Target, ribonuclease VapC from Bacteroidia (possibly one domain of it): MAQGLIIVDSCVFIKAFRKDTQARNDLKNIEGRTAYSIITQLELLIGANTKTKKEAITEIFESYYGIPVNAEISKKAVQIMQTYISGQQVLSVPDCLIAATALVTGFPLLTYNTKDFNFIRGLQLFNQKDNKKK
Starting binder, a nanobody of 118 residues: QVQLVQSGGGLVQAGGSLRLSCAASVRSSILKSMGWYRQAPGKQRELVADIINEDIILYADSGKGRFTISRDNAKNTVYLQMNRLKPEDTAVYYCHALVEGDRPEYAWGQGTQVTVSS

A model of the two together, with the target as the first chain:
């Protein structure tokens, strides 16, 4: 049976755009299930310095499921920041919003920076072994 | 255990319309999302439309502009209105829901056949 969508963090897309073999394979393995936070799209656009790069980013994200920041995601992001800002880990505003998106949607998060997210209670990190066990 | 009861579907000529319905056995407030997948012969099951948390609405490109998903919380029911149907829309359509809990799990309907003749 098909599984639900997977939210893919910016680092995975950045590496795939730079032709990293692991990142490209990871995206291929979840083909048809790729979602992203609008925050991730914004982060990639900041790094695009040519018309060609901007067009490539636009084309890639047209094939994926974009998740906007709604009122509940906004509220959750504030709650996450309030909960974890005083810990040992500094949580960036983009990562906070991406984590909030995963918590509100219930979709797992695919990231290579698991240490930036693994302390957030209730957040599910996507494991490629779970995908293959099916 | 959440059960999803599907209705609708059938045979329609190209350009026609169908409305699919799916009623959940639980209150809508404990469902994070409800939506529709489809599976055509020889293809993998793919997302058609999803309503997440009542106001995040996702559509696959294949049905964007032609399909509308909606939810009636009083009836714990999700609907898929499919307009301007094409033969390429022929598939088994599955209702799905994501249930609130410590570990989110999908519930699936049994599927309904939609056949679009040219």
């Amino acid at each position: 049976m098909a599984q639900g969508l997977i939210i893919v963090d910016s680092c995975v897309f950045i590496k795939a755009f730079r032709k990293d073999t692991q990142a490209r394979n990871d995206l291929k393995n979840i083909e048809g299930r790729t979602a992203y936070s609008i925050i991730t799209q914004l982060e990639l656009l900041i790094g695009a310095n040519t018309k060609t790069k901007k067009e490539a980013i636009t084309e890639i994200f047209e094939s994926y499921y974009g998740i906007p920041v709604n009122a509940e995601i906004s509220k959750k992001a504030v709650q996450i920041m309030q909960t974890y800002i005083s810990g040992q880990q500094v949580l960036s505003v983009p990562d906070c919003l991406i984590a909030a998106t995963a918590l509100v949607t219930g979709f797992p998060l695919l990231t290579y920076n698991t240490k930036d997210f693994n302390f957030i209670r209730g957040l599910q990190l996507f494991n490629q072994k779970d995908n293959k066990k099916k | 255990q959440v059960q999803l009861v599907q209705s609708g579907g059938g045979l329609v000529q190209a350009g026609g319309s169908l409305r699919l319905s799916c009623a959940a056995s639980v209150r809508s407030s404990i469902l994070k999302s409800m939506g529709w997948y489809r599976q055509a012969p020889g293809k993998q099951r793919e997302l058609v439309a999803d309503i997440i948390n009542e106001d995040i609405i996702l559509y696959a490109d294949s049905g964007k502009g032609r399909f509308t998903i909606s939810r009636d919380n009083a009836k714990n029911t999700v609907y898929l209105q499919m307009n301007r149907l094409k033969p390429e829309d022929t598939a088994v359509y599955y209702c799905h829901a994501l249930v609130e809990g410590d570990r989110p799990e999908y519930a699936w309907g049994q599927g309904t056949q939609v056949t679009v003749s040219s």

VapC proteins are best known as the toxin half of bacterial toxin-antitoxin pairs. Every structure and every effect on binding described here is a reasonable guess from a structure prediction model, not a measured result. Residues are numbered sequentially along each chain as shown.

The site on the target is mixed in character. One part is the start of the chain, where M1, A2 and L5 offer modest hydrophobic surface. Another is the stretch from L103 to F107, which combines hydrophobic side chains with exposed backbone. Y65, I67 and N70 form a third patch, and Q124 lies at an edge.

The starting nanobody meets this surface with all three CDRs and part of its framework. In CDR1, K32 hydrogen-bonds to the backbone of L103. In CDR2, I52 rests against T105 and F107, while D55 hydrogen-bonds to N70. In CDR3, L98 sits against G106 and P104 against Q124. Framework residues Y37, R45, L47 and W108 cover the start of the target chain. This design is the first template; a candidate replaces it only when it is predicted to bind better.

The first candidate carries one swap, Y to Q at position 106, in CDR3. The binder's Y106 makes only slight contact with the target's G4 and F107. The swap is expected to help, and the candidate becomes the template. Q106 now hydrogen-bonds to the side chain of Q3 and to the backbone of G4. Elsewhere, the binder's Y37 and Q44 gain hydrogen bonds to the backbone of L5 and K28, while I56 loses its contacts with I67 and N70. A likely reason for the gain is that a polar amide suits this polar spot better than a large aromatic ring.

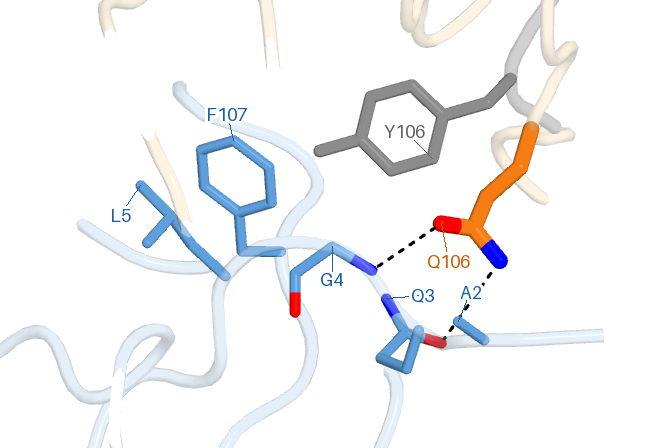
Y to Q at position 106 of the binder, old side chain gray and new one orange, near target residues A2, Q3, G4, L5 and F107 in blue. In every panel, a dashed line is a polar contact in that particular model; the text counts only contacts that most of the models share.

The next candidate puts V at position 106, replacing the Q that bonds to Q3 and G4. This is expected to hurt badly, so the template stays. The model no longer places the complex reliably, and no new contacts can be read. V is hydrophobic and its side chain cannot hydrogen-bond, which probably leaves the polar groups here unsatisfied.

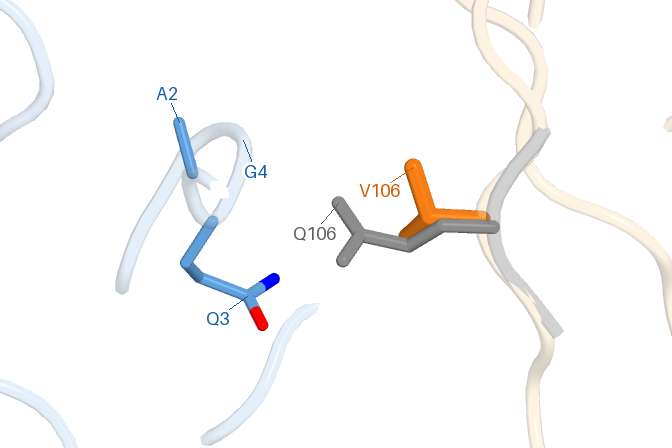
Q to V at position 106, laid onto the earlier design's pose, with target residues A2, Q3 and G4.

Two CDR2 swaps come together in the next candidate: N to K at position 53 and L to H at position 58. In the template, N53 hydrogen-bonds to the target's E72 and touches V104, while L58 lightly brushes L5, Y65, G66 and I67. The pair is expected to hurt a great deal, and the template is kept. No dependable pose emerges. A positive K might have been thought to suit the negative E72, but the pair gives no sign of a benefit. H is more polar than L and may fit its largely hydrophobic neighbors less well, though the two effects cannot be separated.

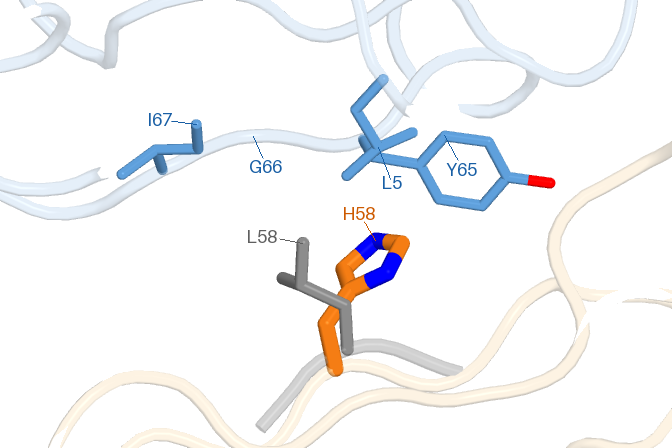
L to H at position 58, laid onto the earlier design's pose, with target residues L5, Y65, G66 and I67.

At position 32, in CDR1, the next candidate swaps K for Y. K32 hydrogen-bonds to the backbone of L103 and V104 and rests against G106. Predicted binding falls sharply, so the template does not change. The new residue has no trustworthy placement. Y lacks the long, flexible, charged chain of K, and probably cannot take over its role here.

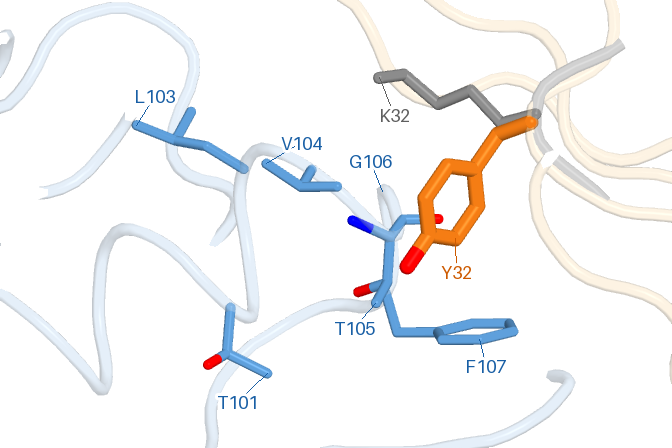
K to Y at position 32, laid onto the earlier design's pose, with target residues T101, L103, V104, T105, G106 and F107.

The same K32 becomes I in the next candidate, together with P to L at position 104 in CDR3. P104 has only light contact with G106 and Q124. The combination is expected to hurt badly and is not carried forward. Again the pose is unreliable. I cannot form the side-chain hydrogen bonds that K makes to the target backbone, a plausible part of the loss, but the share due to P104 is unknown.

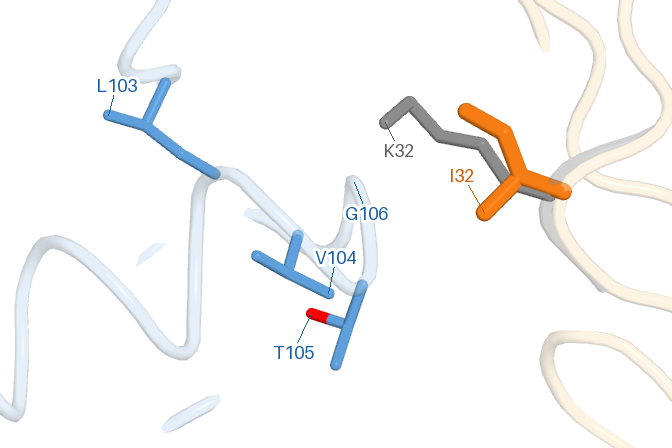
K to I at position 32, laid onto the earlier design's pose, with target residues L103, V104, T105 and G106.

Next comes a lone swap in CDR2, D to H at position 55, where D55 hydrogen-bonds to the target's N70. It is expected to hurt, plainly though not drastically, and the template remains. H55 has no lasting contact with the target. The binder's Q44 gains contact with N29, which evidently does not make up for the loss. H is larger than D and does not carry its negative charge, so it may be a poorer partner for N70.

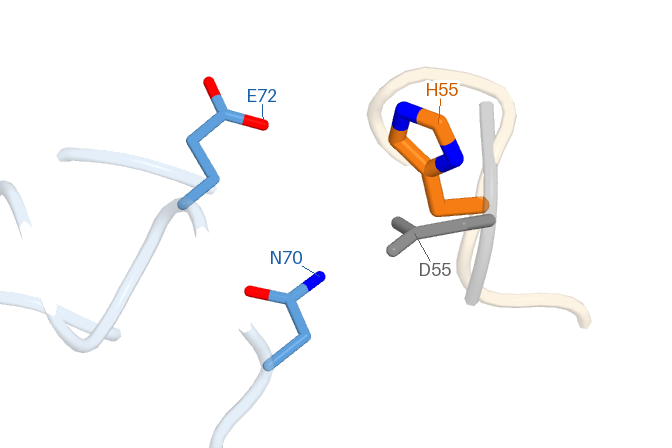
D to H at position 55, with target residues N70 and E72.

Another pair follows: Y to F at position 59 in CDR2 and P to V at position 104. Y59 lies close to the target's Y65 with little real contact, and P104 is equally light on G106 and Q124. The candidate is expected to be far worse, leaving the template in place. No reliable interface is predicted. Such light contacts do not explain so large a drop, and the pair does not show which swap matters more.

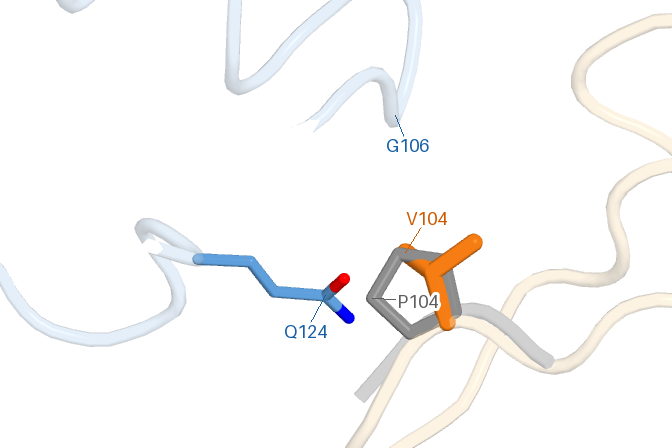
P to V at position 104, with target residues G106 and Q124.

K32 changes again in the next candidate, this time to R, alongside R to A at position 103 in CDR3. K32 still has its backbone bonds to L103 and V104, while R103 only grazes Q124. Together the swaps are expected to hurt badly, and the template is unchanged. The pose is not dependable. R keeps the positive charge of K, so charge alone does not seem to be enough here, although the loss of R103 may also contribute.

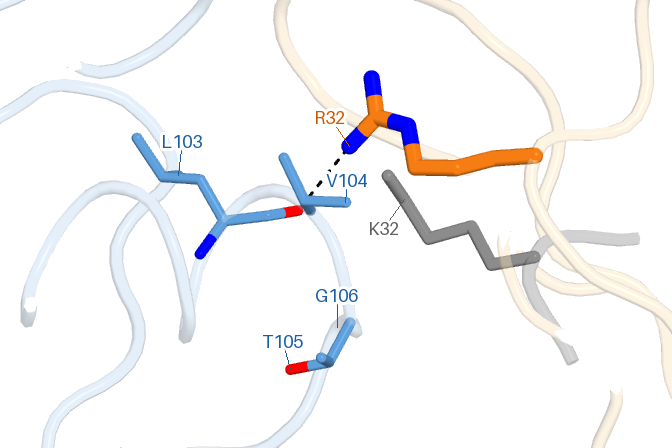
K to R at position 32, with target residues L103, V104, T105 and G106.

The next candidate pairs I to L at position 56 in CDR2 with D to S at position 102 in CDR3. I56 sits against the target's P68, and D102 has slight contact with G122 and Q124. The pair is expected to hurt, by a clear but not extreme margin, and is dropped. L56 still covers P68, while S102 has no steady contact. The binder's Y37, Q44 and N53 even gain contacts with R33, N29 and the backbone of V104. The contacts therefore do not account for the decline.

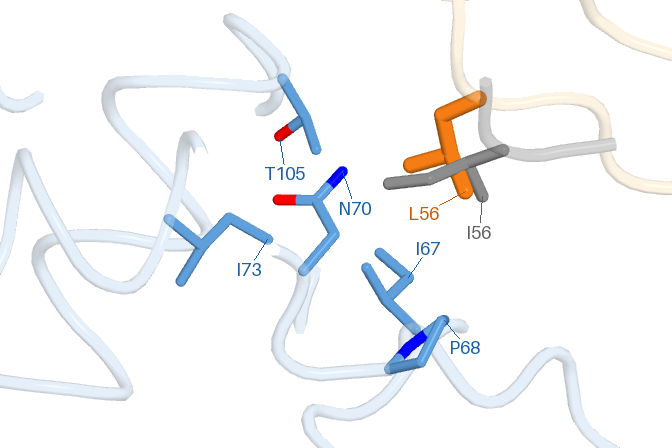
I to L at position 56, with target residues I67, P68, N70, I73 and T105.

I56 becomes L once more, now with Q to R at position 106. The template's Q106 holds its hydrogen bonds to Q3 and the G4 backbone. This candidate is expected to hurt severely, and the template stands. Nothing certain can be said of the new contacts. R can hydrogen-bond, but it is larger than Q and charged, which may suit this spot poorly; the I56 swap clouds the reading.

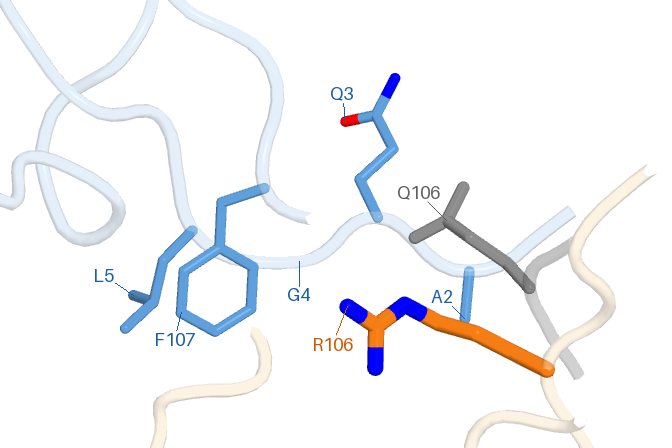
Q to R at position 106, with target residues A2, Q3, G4, L5 and F107.

A further pair combines K to I at position 32 with P to H at position 104. The old residues are the K that bonds to the backbone of L103 and V104 and the P that lightly meets G106 and Q124. Predicted binding drops steeply, and the template is retained. The pose is again unreliable. Losing the polar end of K is a likely contributor, as with the earlier I, but H104 is not tested alone.

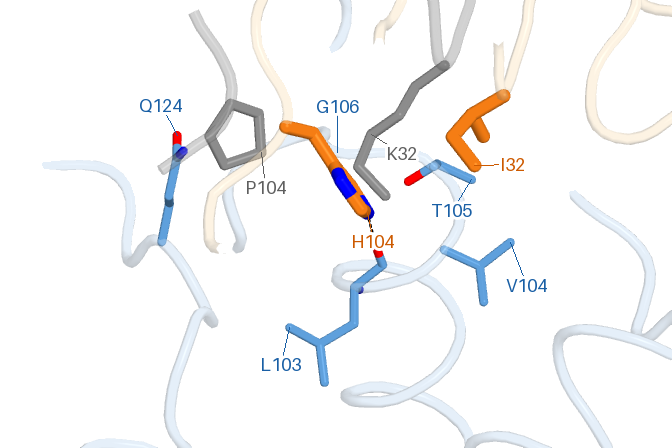
K to I at position 32 and P to H at position 104, with target residues L103, V104, T105, G106 and Q124.

Position 106 returns with a single swap, Q to N. Q106 touches Q3 and bonds to both Q3 and the backbone of G4. The shorter N is expected to help, and this candidate becomes the new template. N106 keeps both hydrogen bonds, Y37 gains contact with R33, and R45 loses A2. N has the same amide group on a shorter chain, which may be an easier fit.

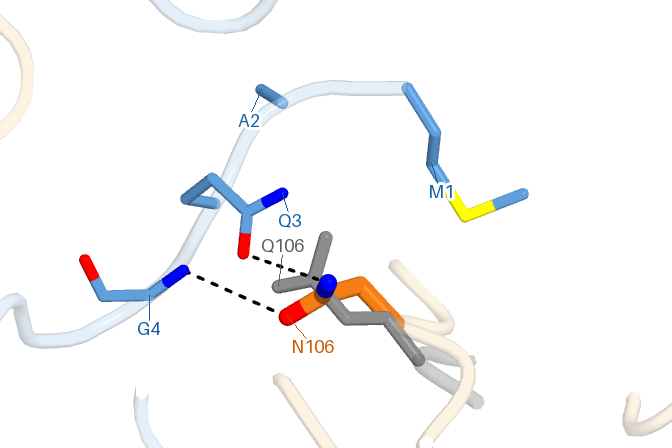
Q to N at position 106, with target residues M1, A2, Q3 and G4.

Two CDR2 swaps come next: D to W at position 50 and I to V at position 52. D50 barely meets L5 and F107, whereas I52 rests firmly against T105 and F107. The pair is expected to hurt badly, so the template holds. No confident arrangement is predicted. W is far larger than D and may crowd the site, while V is only slightly smaller than I; still, neither is tested alone.

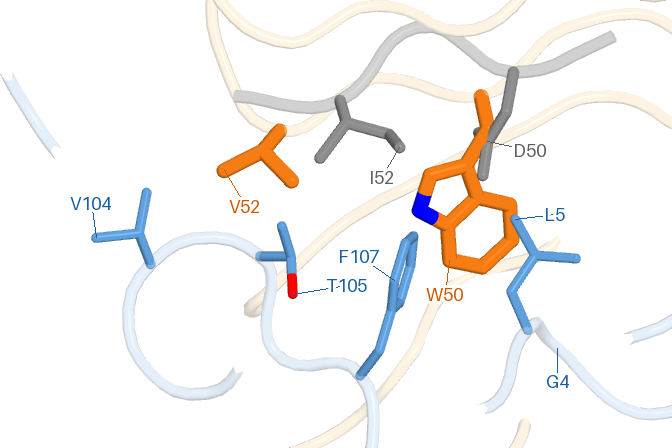
I to V at position 52 and D to W at position 50, with target residues G4, L5, V104, T105 and F107.

In CDR1, S becomes K at position 33, where the small S33 lies lightly beside the target's F107. This single swap is expected to hurt badly, and the template is kept. The new side chain cannot be placed with confidence. A long, charged residue is probably a poor neighbor for a hydrophobic ring where a small one fits.

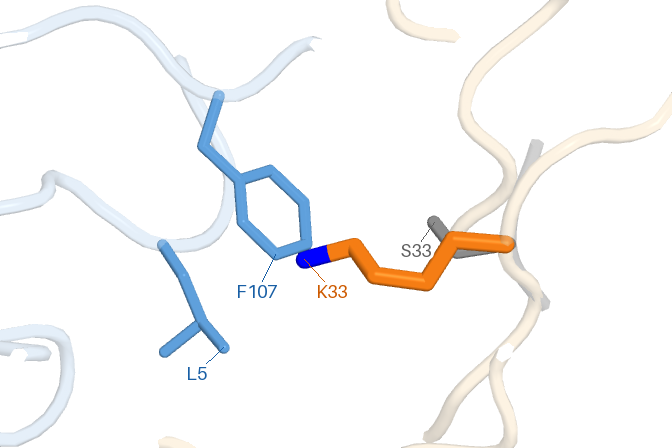
S to K at position 33, laid onto the earlier design's pose, with target residues L5 and F107.

The next candidate makes two CDR3 swaps, L to T at position 98 and E to R at position 105. L98 sits against G106 and F107, while E105 has no steady contact. Together they are expected to help, and the candidate becomes the template. T98 keeps its neighbors and adds a hydrogen bond to the backbone of T105, and R105 reaches Q124. K32 shifts toward V104 and T105, giving up its V104 backbone bond and its contact with G106; S33 now touches F107, and N106 loses its bond to G4. T is small and polar, so it can both touch and hydrogen-bond, but the pair does not show how much each swap contributes.

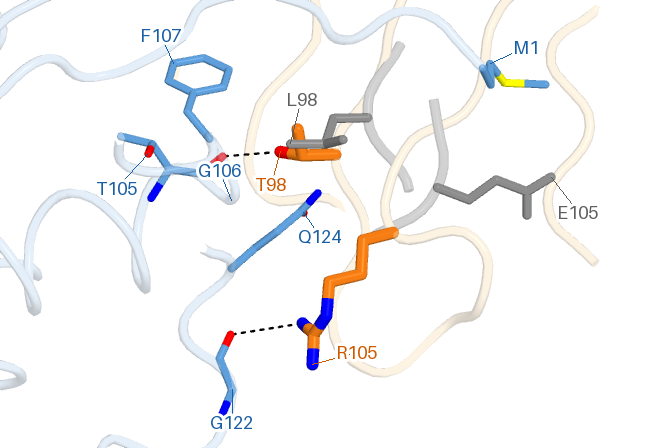
L to T at position 98 and E to R at position 105, with target residues M1, T105, G106, F107, G122 and Q124.

That template is the best design overall, and it is predicted to bind far better than the starting nanobody. It differs from the start by T98, R105 and N106: QVQLVQSGGGLVQAGGSLRLSCAASVRSSILKSMGWYRQAPGKQRELVADIINEDIILYADSGKGRFTISRDNAKNTVYLQMNRLKPEDTAVYYCHATVEGDRPRNAWGQGTQVTVSS

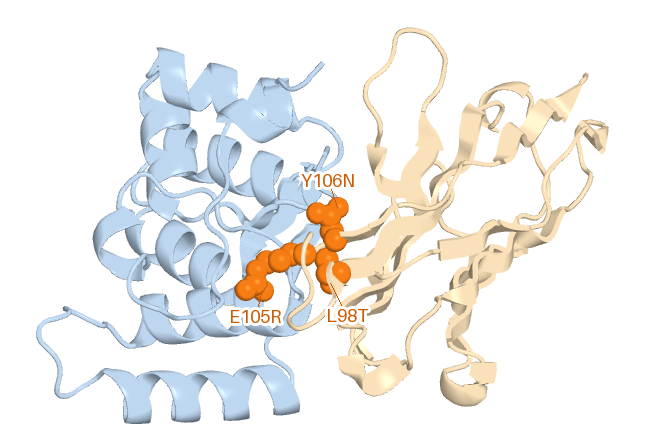
The whole final complex, target pale blue and binder pale orange, with the side chains that differ from the start as orange spheres.

What the predictions favor is a binder that matches polar groups without giving up its snug hydrophobic contacts. K32 hydrogen-bonds to the backbone of L103; Y, I and R all fare far worse there, though only Y is tested alone. Next to it, position 33 favors a small residue over a long charged one. D55 is worth keeping for N70, and I52 and N53 look valuable against T105, F107 and E72, although their swaps were only tested in pairs.

In CDR3, position 106 favors a small amide: N over Q, and Q over Y or V. R also does badly there, but alongside another swap. N106 has no steady contact in the final model, so its hydrogen bonds may not be the whole story. T98 and R105 are favored as a pair, touching T105 to F107 and Q124. P104 is best left alone, since L, V and H all appear in much weaker candidates, though never by themselves. In the framework, Y37, L47 and W108 cover the start of the target chain and its surroundings, and were never varied. The main things to avoid are hydrophobic residues where the target offers hydrogen bonds, and bulk or charge pressed against F107.